# A minibinder for a transposase IS200-like domain

The target is a transposase IS200-like domain-containing protein from Bacteroidota.

Target sequence: MFITCNSLQNGRNFTATIHQWKQCLTDNRCKDIIIECLQSMVHNKQLELNAFAIMNNHVHIIWQPLGVYPPAQIHSFFTNFTGKQIKNILALHQPTLLEELRFKNLNRVYQIWK

Starting binder sequence: MERLIEAVLRAFRALLNGESDERVIDLMFDVLREARKNPHASREEVLAEAYRKGEERGMDLSGIVFYFAIR

Computed backbone of the complex, before any changes:
Amino acid sequence: MFITCNSLQNGRNFTATIHQWKQCLTDNRCKDIIIECLQSMVHNKQLELNAFAIMNNHVHIIWQPLGVYPPAQIHSFFTNFTGKQIKNILALHQPTLLEELRFKNLNRVYQIWK
Amino acid sequence: MERLIEAVLRAFRALLNGESDERVIDLMFDVLREARKNPHASREEVLAEAYRKGEERGMDLSGIVFYFAIR
């Protein structure tokens, strides 16, 4: 098996997909969480944002991590922050969909992003 | 029998993410390149151009939220 580094080598393209391709982002409040996270990251000078497309089950972002922030740290911050906030929205408004994302052996532990 | 199952999984996977993902990414880069040639275009004009280009390419952009940095 070869681990591809295309996302790291291309630096500018980031793709995040909802676990199991579930349509978790249909609710605009979930899309707003993604936008607000990106705005905060730009404000905090963590990245320069060029473009994004938010679909109902994944996102494409063209960004450039800035300064001392390694790309992996930027990726983890985005997925951890938005994953937590999206989980909270789904718990209130689509709990059946959220339950489909629960880790089998753990109570109330959900995987939002692949 | 494994070949049939594999072909179904390949088709299902392509339907879910592969080709449409690449088309959306290509659209985004094309729109950014054009916006750089026309630095006076507003954010709204760049966004309208993205939807126009997507329609020309036969893409279903419903439910997609775009953003393009002007500078």

Every structure and ranking described here comes from computation, and none from measurement.

## The binder's strand and the loop before it

Round 1 makes the substitution L61V in a binder loop. The starting design cannot be placed reliably on the target, so the contacts of L61 are unknown. The variant ranks better and becomes the parent sequence, the design on which further substitutions are made. The binder now has a defined position, yet V61 makes no consistent contact with the target. The contacts do not explain the gain, though the shorter, beta-branched side chain may influence the shape of the loop.

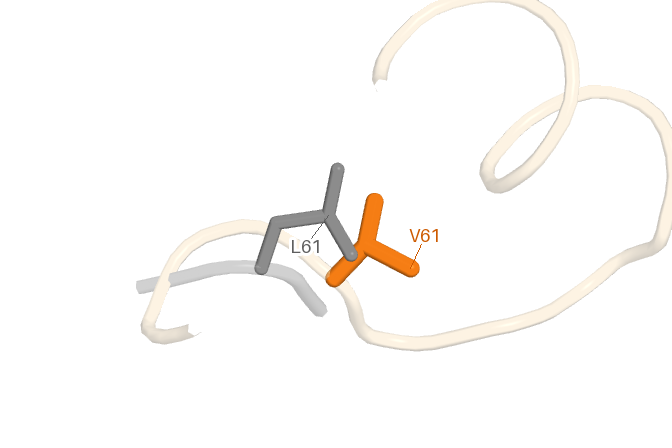
The binder's L61V substitution, with the old side chain gray and the new one orange; target residues, blue in close-ups, are too distant to appear here. The close-ups each come from a single predicted structure, whose polar contacts are dashed; the text counts only contacts that most of the models share.

In round 2, F68Y adds a hydroxyl to a ring on the binder's strand that rests against target A51. The design ranks far worse. It has no reliable placement, possibly because the hydroxyl enters a nonpolar space with no hydrogen-bond partner.

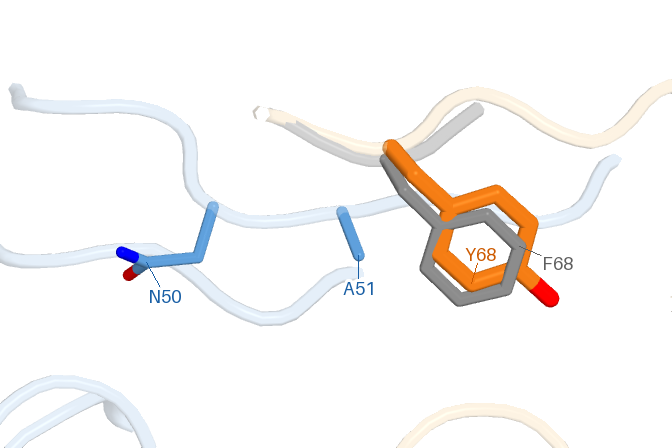
F68Y on the binder, beside target N50 and A51.

Round 3 combines M28Q, R33D and Y67D. On the binder's second helix, M28 lies across target A51, F52, A53, H60 and I62, while R33 touches target L8. On the strand, Y67 meets target L49 and F52 and shares a backbone hydrogen bond with the latter. Together the substitutions rank far worse, leaving the arrangement of the complex uncertain. Making two hydrophobic contact residues polar or charged is a plausible cause, but the individual effects cannot be separated.

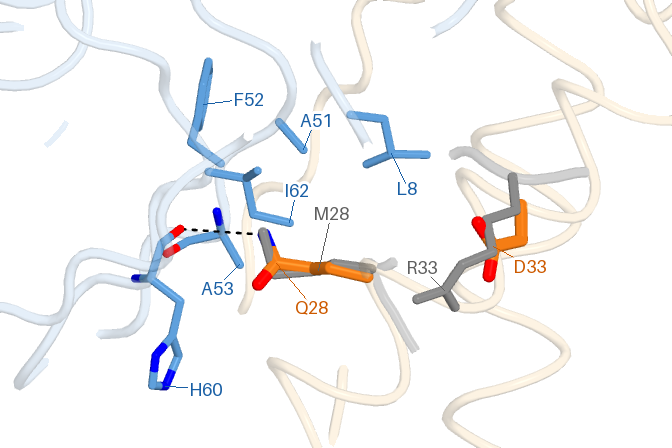
The binder's M28Q and R33D, with target L8, A51, F52, A53, H60 and I62.

Round 4 tests Y67A alone, removing the binder ring that lies on target L49 and F52. This ranks far worse than the parent sequence, and no dependable binding mode emerges. Alanine can still form backbone hydrogen bonds, so the result suggests that the pairing of strands needs support from side-chain packing.

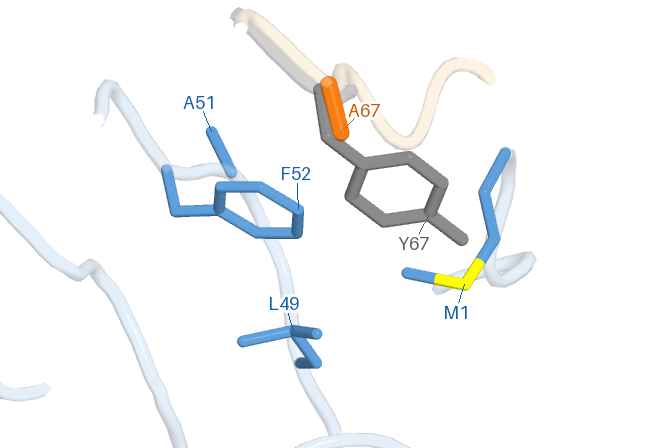
Y67A on the binder, near target M1, L49, A51 and F52.

Round 5 introduces I64L just before the binder's strand, where isoleucine touches target A53 and M55. The variant ranks far worse and cannot be positioned with confidence. Because the two residues are isomers, shape is the likely issue: moving the branch away from the backbone changes both the space filled and the conformations preferred.

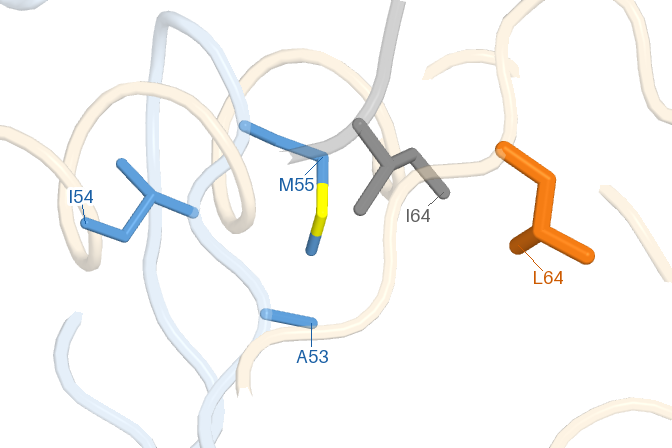
The binder's I64L, laid onto the parent's pose, with target A53, I54 and M55.

Round 6 makes V65M on the binder's strand. The valine contacts target K31, and its backbone hydrogen-bonds to that of target I54. With methionine the design ranks better, so the parent sequence now carries L61V and V65M. M65 keeps both interactions and also packs against target I54. Its longer, flexible side chain may add useful nonpolar contact in this version of the binder.

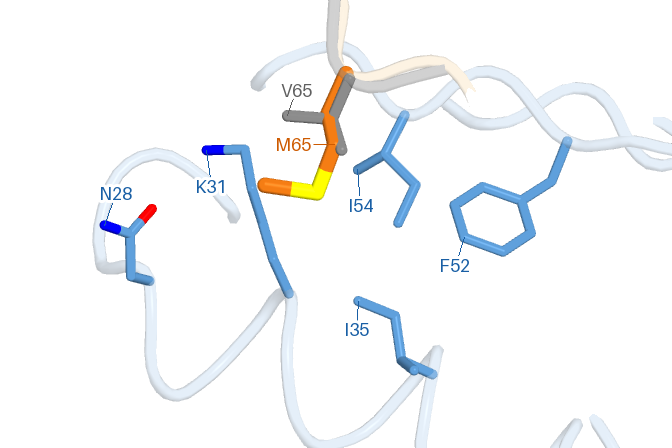
V65M on the binder, among target N28, K31, I35, F52 and I54.

In round 7, F66L replaces the neighboring binder residue, whose ring covers target A53. The result ranks far worse. L66 still touches A53, so a change of partners cannot account for the drop. A broad ring may cover the small alanine more fully, or brace the binder's own fold better.

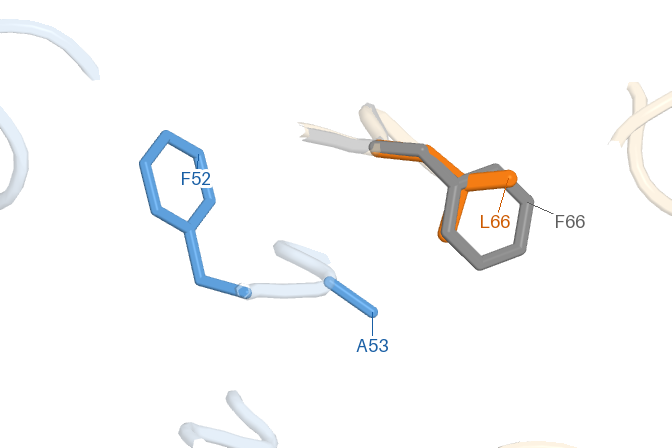
The binder's F66L, next to target F52 and A53.

## The helices and the far end of the strand

Round 8 brings together V24L, L32F and F68I. Binder V24 touches target H60, binder L32 sits against target N50, A51 and I62, and binder F68 also meets A51. The combination ranks far worse, with no trustworthy model of the complex. Enlarging two helix residues while removing a ring from the strand may spoil their joint fit, although this round isolates none of them.

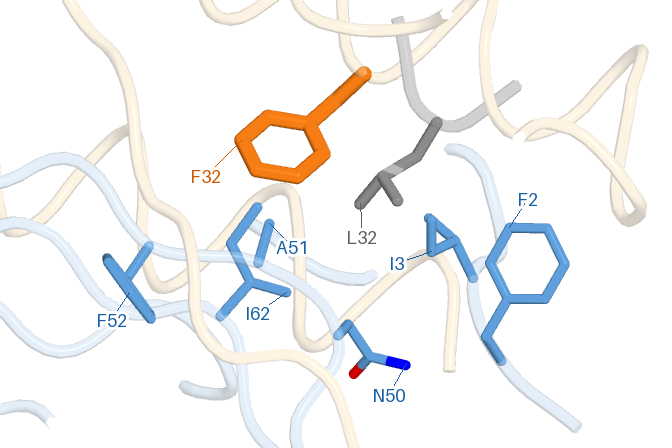
The binder's L32F, with the variant laid onto the parent's pose, near target F2, I3, N50, A51, F52 and I62.

Round 9 tries V8I in the binder's first helix, at a position with no persistent target contact. The design ranks about the same, and the parent sequence keeps valine. Isoleucine does not engage the target either, and the binder presumably has room for its extra carbon.

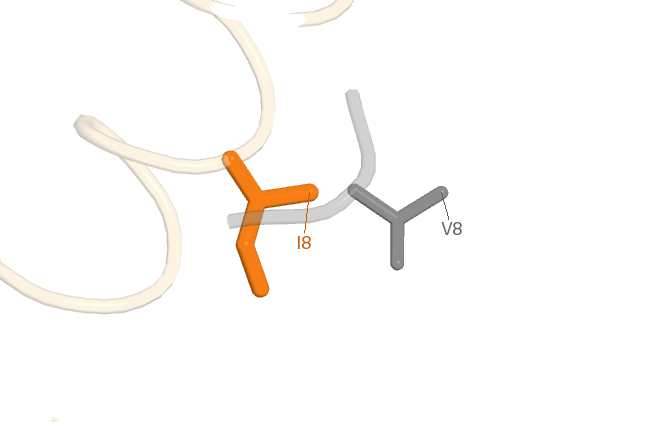
V8I, with the parent binder laid onto the variant's pose and no target residue near enough to draw.

Round 10 places A69V just beyond the binder's strand, where alanine both touches target N50 and forms a backbone hydrogen bond with it. Valine ranks far worse here. The binder's placement becomes uncertain, perhaps because the added methyl groups obstruct the close approach of the backbones.

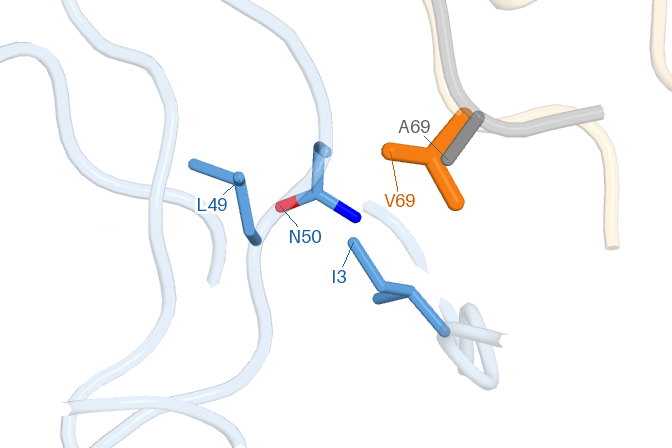
A69V on the binder, with target I3, L49 and N50.

Round 11 combines N17M, L32M and F68W. In the parent sequence, N17 on the first helix touches target W21, L32 meets target N50, A51 and I62, and F68 leans on target A51. This set ranks far worse and yields no convincing complex. Tryptophan may be too bulky for its site, but either methionine could also be responsible.

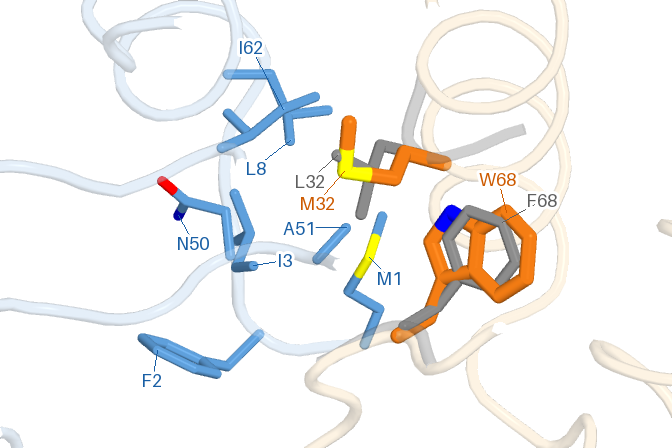
The binder's L32M and F68W, with target M1, F2, I3, L8, N50, A51 and I62.

## Side chains along the target's N50 to I54 strand

Round 12 makes M65I, replacing the binder methionine that contacts target K31 and I54. The variant ranks far worse. I65 retains the K31 contact and the backbone hydrogen bond to I54 but no longer packs against I54. Elsewhere, binder Y67 gains contact with target A51, and binder L32 loses target N50. These changes suggest that the binder shifts into a less favorable fit.

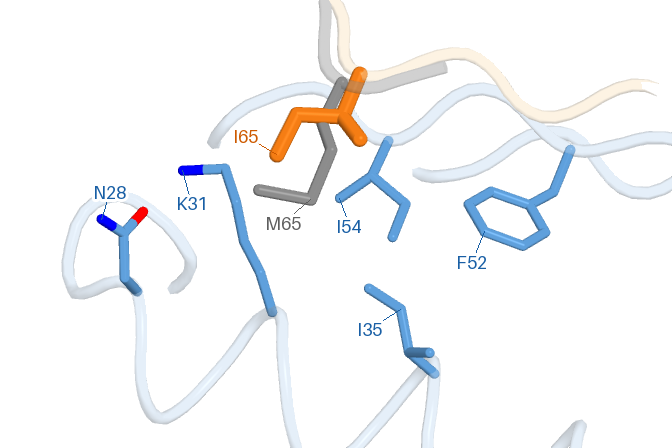
M65I on the binder, surrounded by target N28, K31, I35, F52 and I54.

In round 13, F68V exchanges the binder ring over target A51 for a small branched side chain. It ranks far worse, and the binder has no clear position on the target. Valine probably leaves a gap. Since tyrosine alone also ranks far worse, as do the combinations containing isoleucine or tryptophan, the site appears to favor phenylalanine's particular size and nonpolar ring.

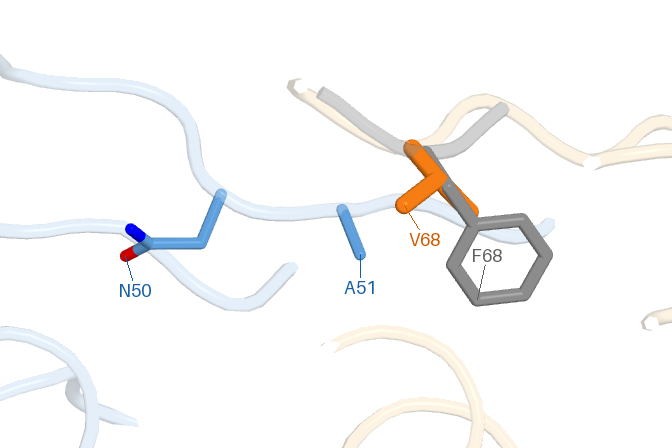
The binder's F68V, alongside target N50 and A51.

Round 14 tests L32F by itself, at the binder leucine that touches target N50, A51 and I62. The design ranks far worse and lacks a reliable pose. A rigid ring probably crowds the space between helix and target. This substitution is damaging on its own, though that does not show its companions in round 8 to be harmless.

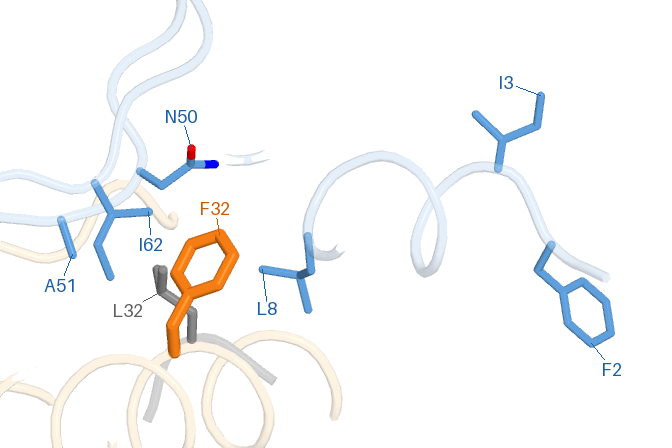
L32F on the binder, with target F2, I3, L8, N50, A51 and I62.

Round 15 joins N17D, M65F and F66D. Binder N17 contacts target W21, binder M65 contacts target K31 and I54, and binder F66 covers target A53. Against the parent sequence, the variant ranks far worse, and its contacts cannot be assigned. A carboxylate in place of the F66 ring would be costly to bury, but the other substitutions may contribute.

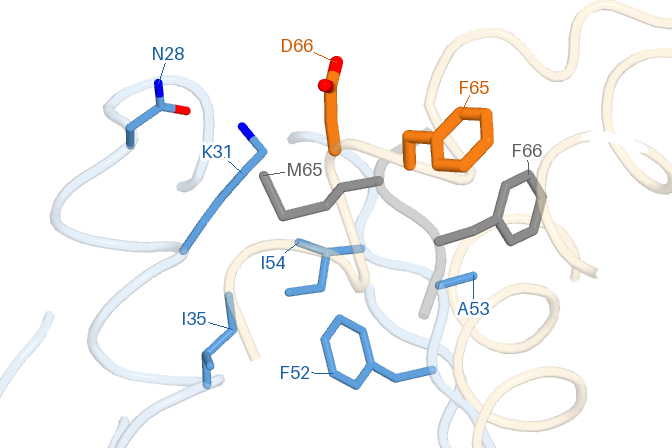
The binder's M65F and F66D, laid onto the parent's pose, with target N28, K31, I35, F52, A53 and I54.

Round 16 makes M28S, I64Y and A69G. Binder M28 spans target A51, F52, A53, H60 and I62; binder I64 touches target A53 and M55; and binder A69 pairs with target N50. The design ranks far worse, with no well-defined binding mode. Serine may leave a cavity, tyrosine may crowd its site and glycine may loosen the backbone, in proportions this round cannot reveal.

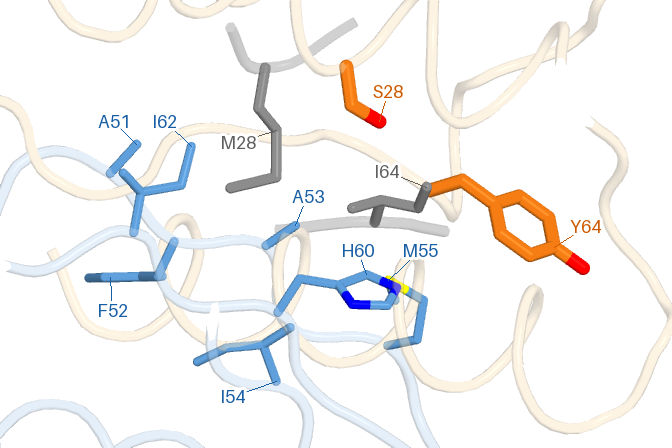
The binder's M28S and I64Y, laid onto the parent's pose, with target A51, F52, A53, I54, M55, H60 and I62.

Round 17 combines H40G, K53L and M65V. Neither H40, in a binder loop, nor K53, in the binder's third helix, has a lasting target contact, while M65 touches target K31 and I54. The variant ranks far better and becomes the parent sequence. G40 and L53 likewise make no regular contact with the target. The restored V65 keeps the backbone hydrogen bond and packs against target I54, though not K31.

The interface also adjusts elsewhere. Binder L15 gains target A53 and M55, and binder D21 gains target T15 while losing its hydrogen bond to target H58. Binder N17 leaves target W21, and binder I64 leaves target A53. Glycine may ease a turn and leucine may stabilize the helices, changing how the binder sits. Valine ranks below methionine in round 6, which hints that the other two substitutions matter, but none is isolated here.

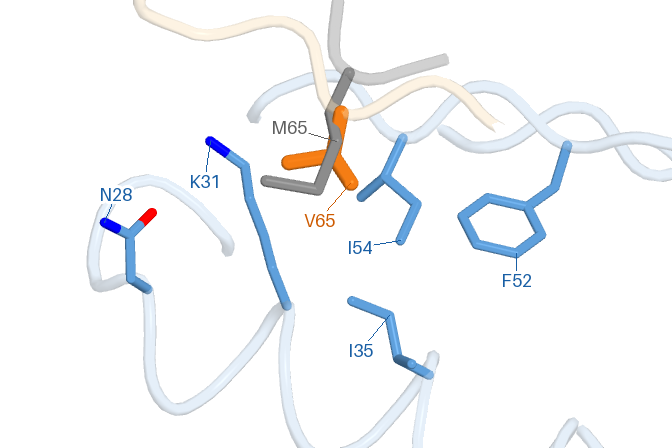
M65V on the binder, with target N28, K31, I35, F52 and I54.

## The interface as a whole

The best design is that of round 17, which ranks far better than the start and has a confidently predicted interface. It carries H40G, K53L and L61V, none in steady contact with the target, and position 65 is back to valine.

Final binder sequence: MERLIEAVLRAFRALLNGESDERVIDLMFDVLREARKNPGASREEVLAEAYRLGEERGMDVSGIVFYFAIR

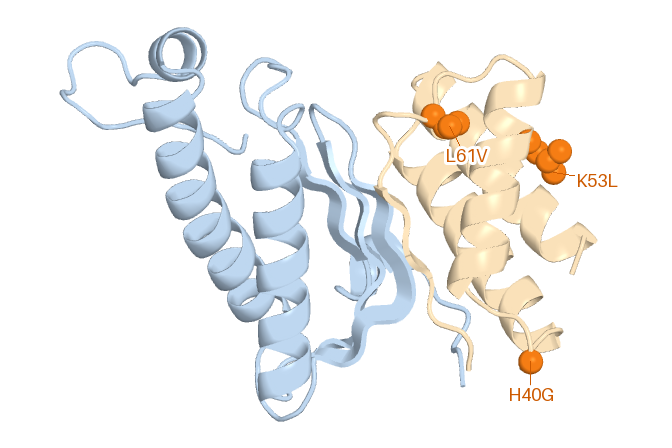
The final complex, with the target pale blue, the binder pale orange and side chains that differ from the start as orange spheres.

The predictions favor a binder that pairs with the target's strand, through backbone hydrogen bonds from binder V65, Y67 and A69 to target I54, F52 and N50. Along this binder segment they favor isoleucine at 64, phenylalanine at 66 and 68, tyrosine at 67 and a small alanine at 69. Position 65 suits methionine or valine depending on the rest of the sequence, and the preferred residue in each setting packs against target I54.

The helices complete the modelled interface. Binder M28 and L32 lay medium-sized hydrophobic side chains over target A51 and I62, with binder F29 meeting target S7 and I62. Binder D21, V24 and I25 gather around target H60, and binder L15 covers target A53 and M55. Of these positions only 32 is tested alone, with leucine preferred to phenylalanine.

The rankings argue against removing the strand's rings, adding bulk at binder positions 32, 68 or 69, and treating leucine and isoleucine as interchangeable at 64. Polar replacements at 28, 66 and 67 also look unfavorable, though they appear only in combinations. For stronger predicted binding, they favor preserving this closely fitted hydrophobic face and exploring the loop and helix positions that may hold it in place.